# Single substitutions in a minibinder against MG101

The target was the GntR-type helix-turn-helix domain of MG101, an uncharacterized transcriptional regulator from *Mycoplasma genitalium*.

Target sequence: AKKNQIIYRYIILKIQSFEWPANTRIFSERQLEIRFNSSRSQIRSVLATLLNKNIIRYTKNTPGYFVCKD

Starting minibinder: MSKKEVISEIRRWVNRTYSMLEVVGDFEEFDNLYAGIRRDFKRALEGNASKKEFLRILNAALALFEKVEKYLKKRGLFDKVEFMD

Predicted structure:
Amino acid sequence: AKKNQIIYRYIILKIQSFEWPANTRIFSERQLEIRFNSSRSQIRSVLATLLNKNIIRYTKNTPGYFVCKD
Amino acid sequence: MSKKEVISEIRRWVNRTYSMLEVVGDFEEFDNLYAGIRRDFKRALEGNASKKEFLRILNAALALFEKVEKYLKKRGLFDKVEFMD
């Protein structure tokens, strides 16, 4: 729970500050796992929350998670 | 400070202000000022604006930070803020 909140806020702040601009790729699941020394399930839980809030989107054609349009 | 360093400072103060606004909650005046700063910053980044324009944005971000900080301190809520920087 605490680590999930830290990961969530990290991603939110990257987006808020335009370090990750709209329509650009964020860190991959593996990059996030390594960055936070966390499990795949923890990362996917955080990403699911961001997907459900329409903060990020997933694409299969250019695979990865992308920042949604402002 | 270089233009790159000014941009880095804007990111820092935008993020610190966001952390305080999470504690404030919905507050139209602050939300509008924050959105305006983010809009100006986004446009400046996309348009490769001058250092002078980034300094103006930085000063606006610092002014908003101070305004929100004062608001939270007056209400005894500043200690609830968690900064990540």

All structures and outcomes described here were predicted computationally from a model of the interface, and none was measured.

## I10V

The first mutant, I10V, ranked level with the starting design, which remained the template, meaning the best design so far and the basis for the next substitution. Valine shortened this side chain in the binder's first helix by one carbon while keeping it hydrophobic and β-branched. Neither residue made lasting contact with the target.

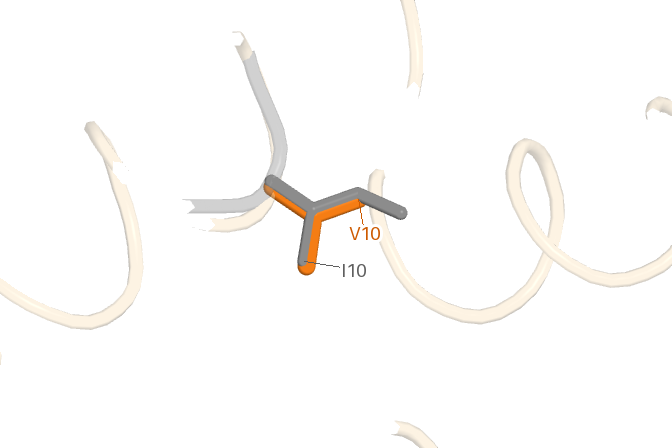
The I10V site, with the old side chain in gray and the new in orange; target residues, blue in the close-ups, are here too distant to be drawn. Only one of the repeated predictions is pictured each time, with dashes for its possible hydrogen bonds; the text counts only contacts that most of the models share.

## E82Q

E82Q, in a loop near the binder's C-terminus, left the ranking essentially unchanged and was not kept. Glu82 formed a backbone hydrogen bond with target Arg9, and glutamine preserved it, as expected of a bond that does not rely on side-chain charge. Elsewhere, binder Asn15 gained a hydrogen bond to the backbone of target Leu13, while binder Lys42 lost its salt bridge with target Asp70.

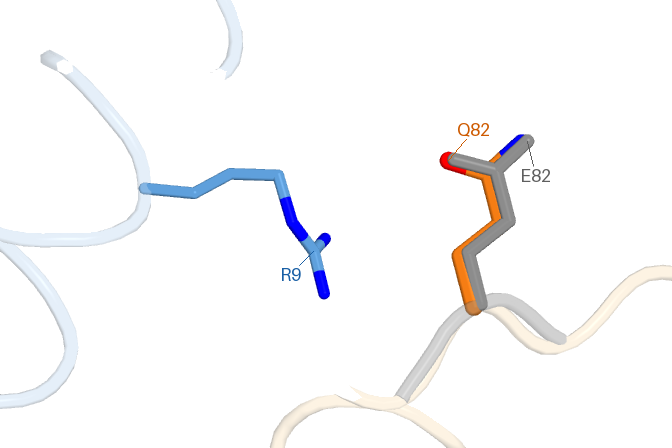
E82Q beside target Arg9.

## L62I

In the binder's third helix, L62I was computed to be neutral, and the template stayed as it was. Neither leucine nor its isomer engaged the target consistently. The salt bridge between binder Lys42 and target Asp70 again disappeared without evident cost, suggesting that it contributed little.

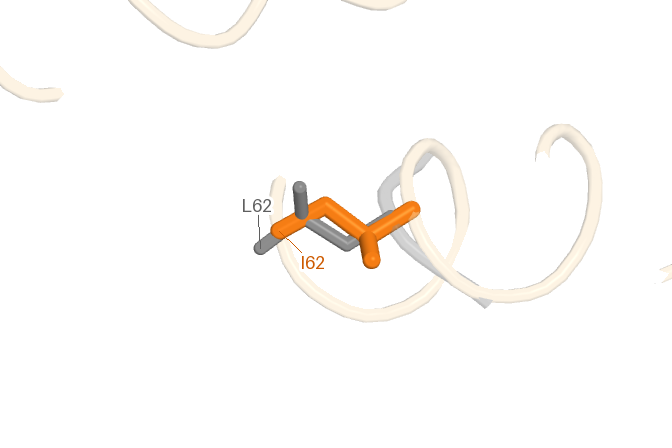
The L62I site, with no target residue near enough to show.

## F41R

F41R, in the binder's second helix, ranked far lower than the template and was discarded. Phe41 had rested against target Phe18, a loop residue also contacted by binder Arg38, Lys42 and Leu45. With arginine, the binder could not be placed reliably on the target, so no new contacts could be assigned. Replacing an aromatic ring with a charged group probably disrupted the nonpolar surroundings of target Phe18.

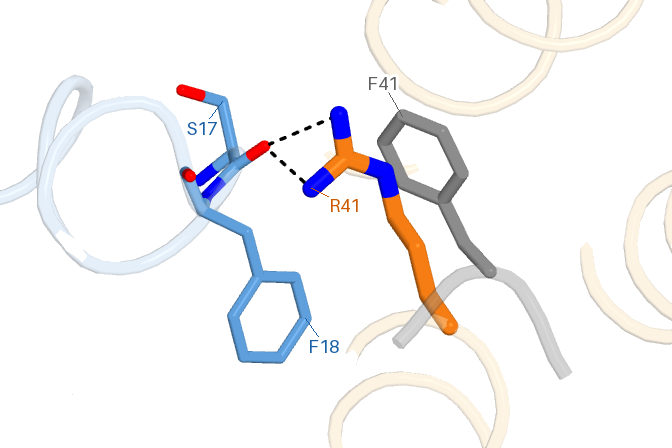
F41R with target Ser17 and Phe18.

## R38I

The modelled interface deteriorated sharply with R38I, also in the second helix, and arginine was retained. Arg38 had lain against target Gln16 and Phe18 while donating a hydrogen bond to the Gln16 backbone. Isoleucine, shorter and without a side-chain donor, kept only the Phe18 contact.

The losses spread to the first helix, where binder Arg11 lost its hydrogen bond to the backbone of target Phe18 and binder Tyr18 its contact with target Gln16. A new hydrogen bond between binder Asn15 and target Gln16 apparently did not compensate.

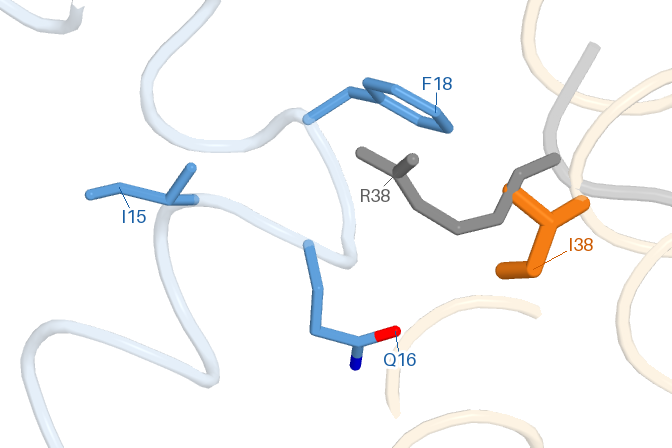
R38I among target Ile15, Gln16 and Phe18.

## A61M

A61M ranked slightly higher and became the new template. Neither alanine nor methionine at this third-helix position held a contact with the target, although binder Val14 now met target Gln16. The larger side chain may have adjusted the packing of the binder's helices, but the contacts did not establish a mechanism.

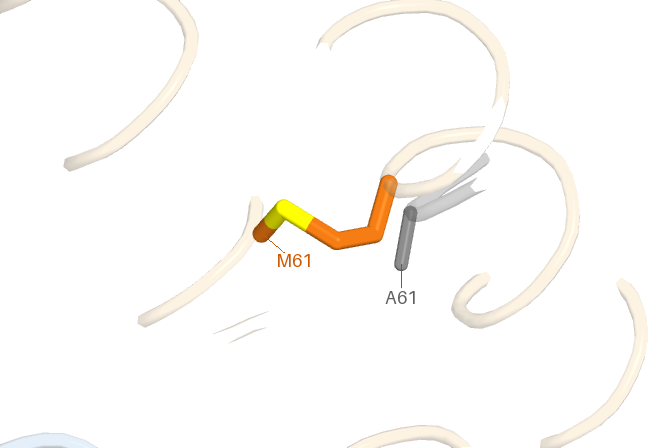
The A61M site, too far from the target for any of its residues to appear.

## R38W

Tested on the A61M template, R38W was computed to be strongly unfavorable and was dropped. Whereas arginine had engaged target Gln16 and Phe18, the tryptophan mutant yielded no dependable binding arrangement. Since both a compact aliphatic residue and a large aromatic one fared badly here, hydrophobic surface alone seemed insufficient. The site probably suited arginine's combination of a long, flexible chain and a hydrogen-bonding tip.

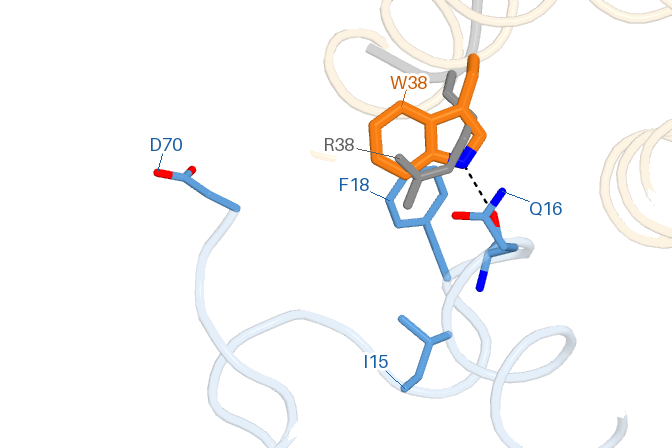
R38W with target Ile15, Gln16, Phe18 and Asp70.

## Y18I

Y18I, in the binder's first helix, ranked far worse and was not carried forward. The tyrosine had spanned Ile12, Leu13 and Gln16 on a target helix, but isoleucine reached only the latter two. Binder Arg11 also lost its bond to the backbone of target Phe18, binder Met84 exchanged target Tyr10 for Ile6, and binder Val14 picked up target Ser17. These shifts suggested that the broad ring helped to seat the binder as well as covering hydrophobic surface.

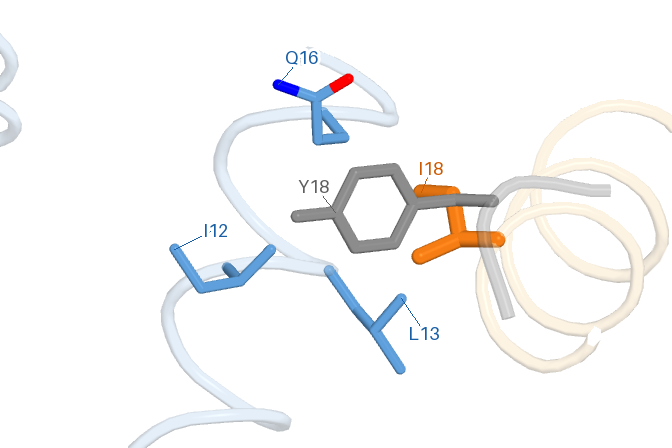
Y18I facing target Ile12, Leu13 and Gln16.

## Y34N

With Y34N the design ranked lower, so the template kept its tyrosine. From the second helix, Tyr34 had formed a hydrogen bond with target Gln16. Asparagine can also form such bonds, but it made no persistent target contact, presumably because it was too short. Binder Val14, Asn15 and Glu22 gained interactions with target Ser17, Gln16 and Arg9, respectively, without restoring the ranking.

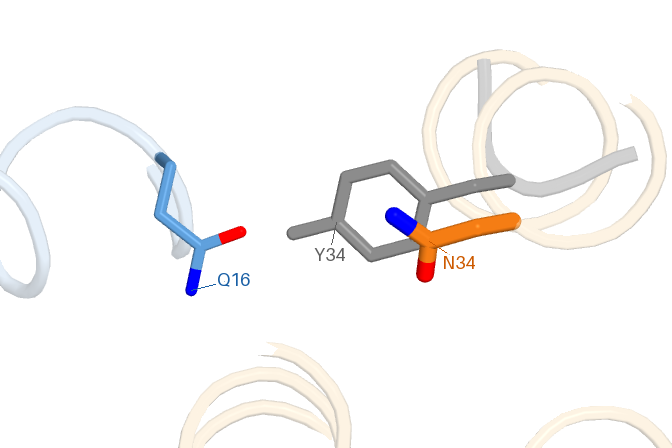
Y34N and target Gln16.

## Y18F

Y18F made no appreciable difference to the ranking and was not adopted. Phenylalanine in the binder's first helix covered target Ile12, Leu13 and Gln16 just as tyrosine had. Read alongside Y18I, this result implied that the aromatic ring was the important feature and its hydroxyl dispensable.

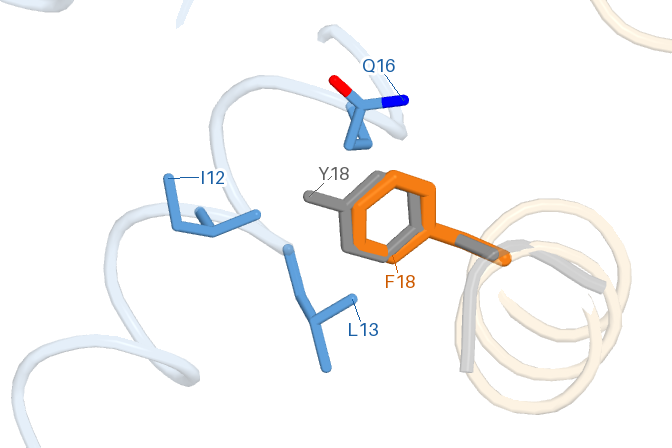
Y18F against target Ile12, Leu13 and Gln16.

## R11H

R11H caused a large deterioration of the modelled interface and was rejected. From the first helix, Arg11 had touched target Ser17 and formed hydrogen bonds to the backbone of both Ser17 and Phe18, where the target helix gives way to a loop. Histidine kept only the Ser17 bond. Helix ends of this kind expose carbonyl oxygens, which a long, cationic arginine could probably bridge better than a short, mostly neutral histidine.

Binder Val14 and Arg38 also lost their packing against target Gln16, and binder Leu45 parted from target Phe18. New interactions of binder Val14, Asn15 and Lys42 with target Ser17, Gln16 and Asp70, respectively, did not make up the difference.

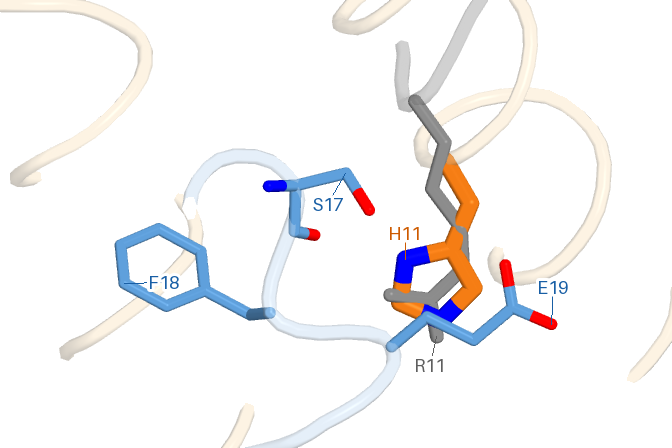
R11H near target Ser17, Phe18 and Glu19.

## M84I

In the binder's C-terminal loop, M84I was computed to be unfavorable and was set aside. Methionine had stretched across target Arg9, Tyr10 and Leu13, whereas isoleucine missed Tyr10. As both residues are hydrophobic, the difference probably lay in the reach and flexibility of the unbranched chain.

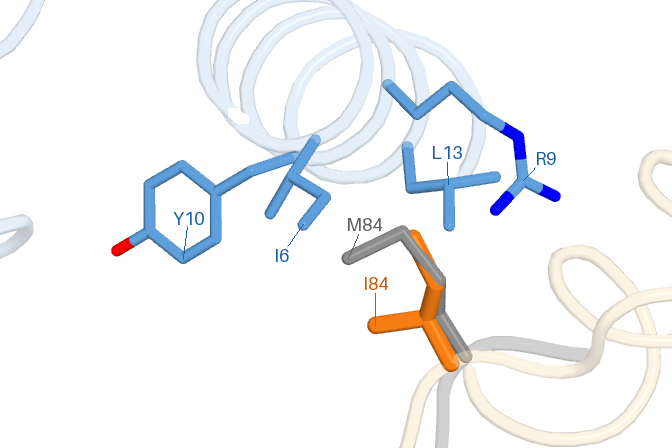
M84I with target Ile6, Arg9, Tyr10 and Leu13.

## E22W

The first-helix mutant E22W ranked on a par with the template and did not replace it. The salt bridge from Glu22 to target Arg9 gave way to a contact between tryptophan and target Tyr8. Meanwhile, binder Glu82 formed its own salt bridge with Arg9, and binder Val14 contacted target Ser17. The new packing and the substitute charge partner may together have offset the loss.

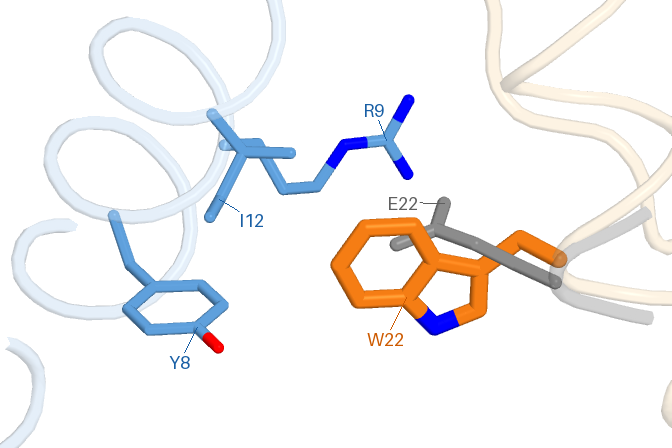
E22W alongside target Tyr8, Arg9 and Ile12.

## W13Q

The modelled interface neither improved nor deteriorated with W13Q, and tryptophan stayed. Although position 13 lay in the binder's first helix, close in sequence to interface residues, neither side chain there engaged the target steadily. This probably explained why so large a change in size and polarity was tolerated.

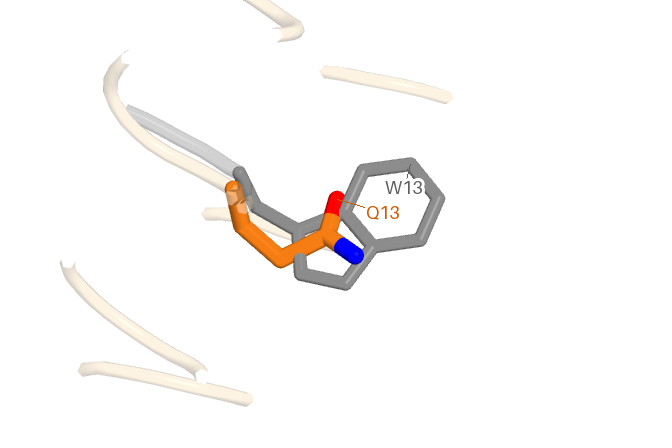
The W13Q site, with no target residue within drawing range.

## E82Q on the A61M template

Repeated in the presence of Met61, E82Q was again computed to be neutral and was not kept. The backbone hydrogen bond with target Arg9 persisted, so the charge of this binder loop residue appeared unnecessary in this background too.

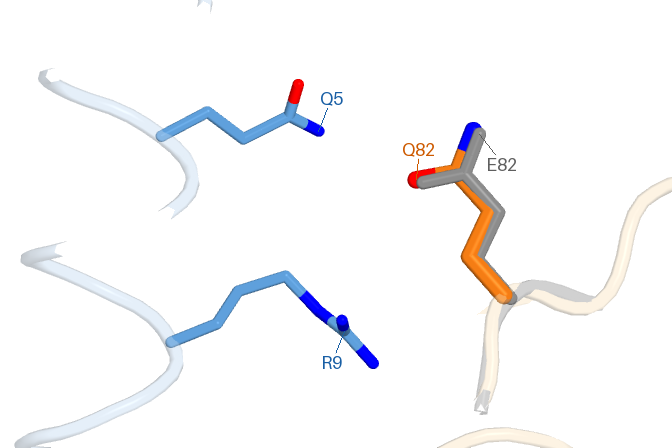
E82Q with target Gln5 and Arg9.

## F65K

F65K ranked slightly better and joined A61M in the template. It replaced an aromatic residue in the binder's third helix with a flexible, positively charged one. Neither maintained contact with the target, and the interface contacts offered no explanation for the small gain.

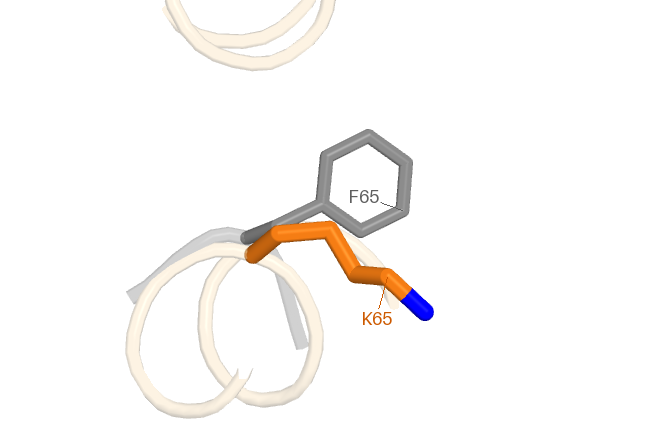
The F65K site, where no target residue lies close enough to be included.

## S19L

The modelled interface improved clearly with S19L, which was carried forward. Ser19, in the binder's first helix, had formed a hydrogen bond with target Arg9. Leucine gave up that bond and instead lay against both Arg9 and Leu13 of the target. The aliphatic stem of an arginine and a leucine one helical turn away can form a nonpolar patch, which probably suited leucine better than serine.

Binder Glu82 also traded its backbone hydrogen bond with target Arg9 for salt bridges with target Lys2 and Arg9. The gain could therefore have come from the packing, the charge pairing or both.

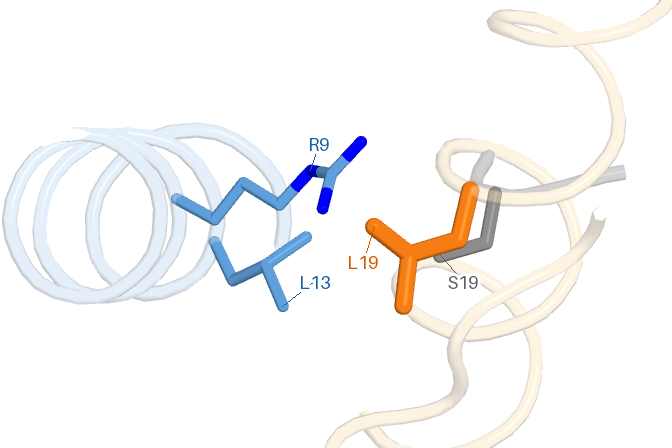
S19L next to target Arg9 and Leu13.

## The final design

The best design overall was A61M+F65K+S19L. It ranked far higher than the starting design, and its interface was predicted with confidence.

Final sequence: MSKKEVISEIRRWVNRTYLMLEVVGDFEEFDNLYAGIRRDFKRALEGNASKKEFLRILNAMLALKEKVEKYLKKRGLFDKVEFMD

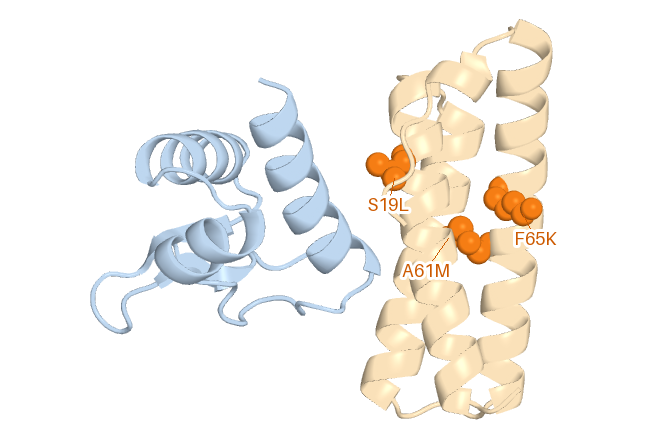
The whole final complex, with the target in pale blue, the binder in pale orange and the side chains from A61M+F65K+S19L as orange spheres.

## What the predictions favored

At the end of the target helix and the loop beyond it, the predictions favored long hydrogen-bond donors. Binder Arg11 and Arg38 reached the target backbone from Ile15 to Phe18, and binder Tyr34 bonded to target Gln16. Target Phe18 was best accommodated with an aromatic residue at binder position 41, accompanied by Arg38, Lys42 and Leu45.

Along the target helix from Arg9 to Gln16, they favored nonpolar coverage: an aromatic ring at binder position 18, leucine at 19 and a flexible methionine at 84. Binder Glu22 and Glu82 paired with the nearby basic residues of the target, although each had been replaceable before Leu19 was introduced. Away from the interface, binder positions 10, 13 and 62 tolerated the substitutions tried, and Met61 and Lys65 brought slight gains.

The changes to avoid, by these predictions, were replacing Arg11 or Arg38, putting arginine in place of Phe41, removing the ring at binder position 18, and shortening the reach of Tyr34 or Met84.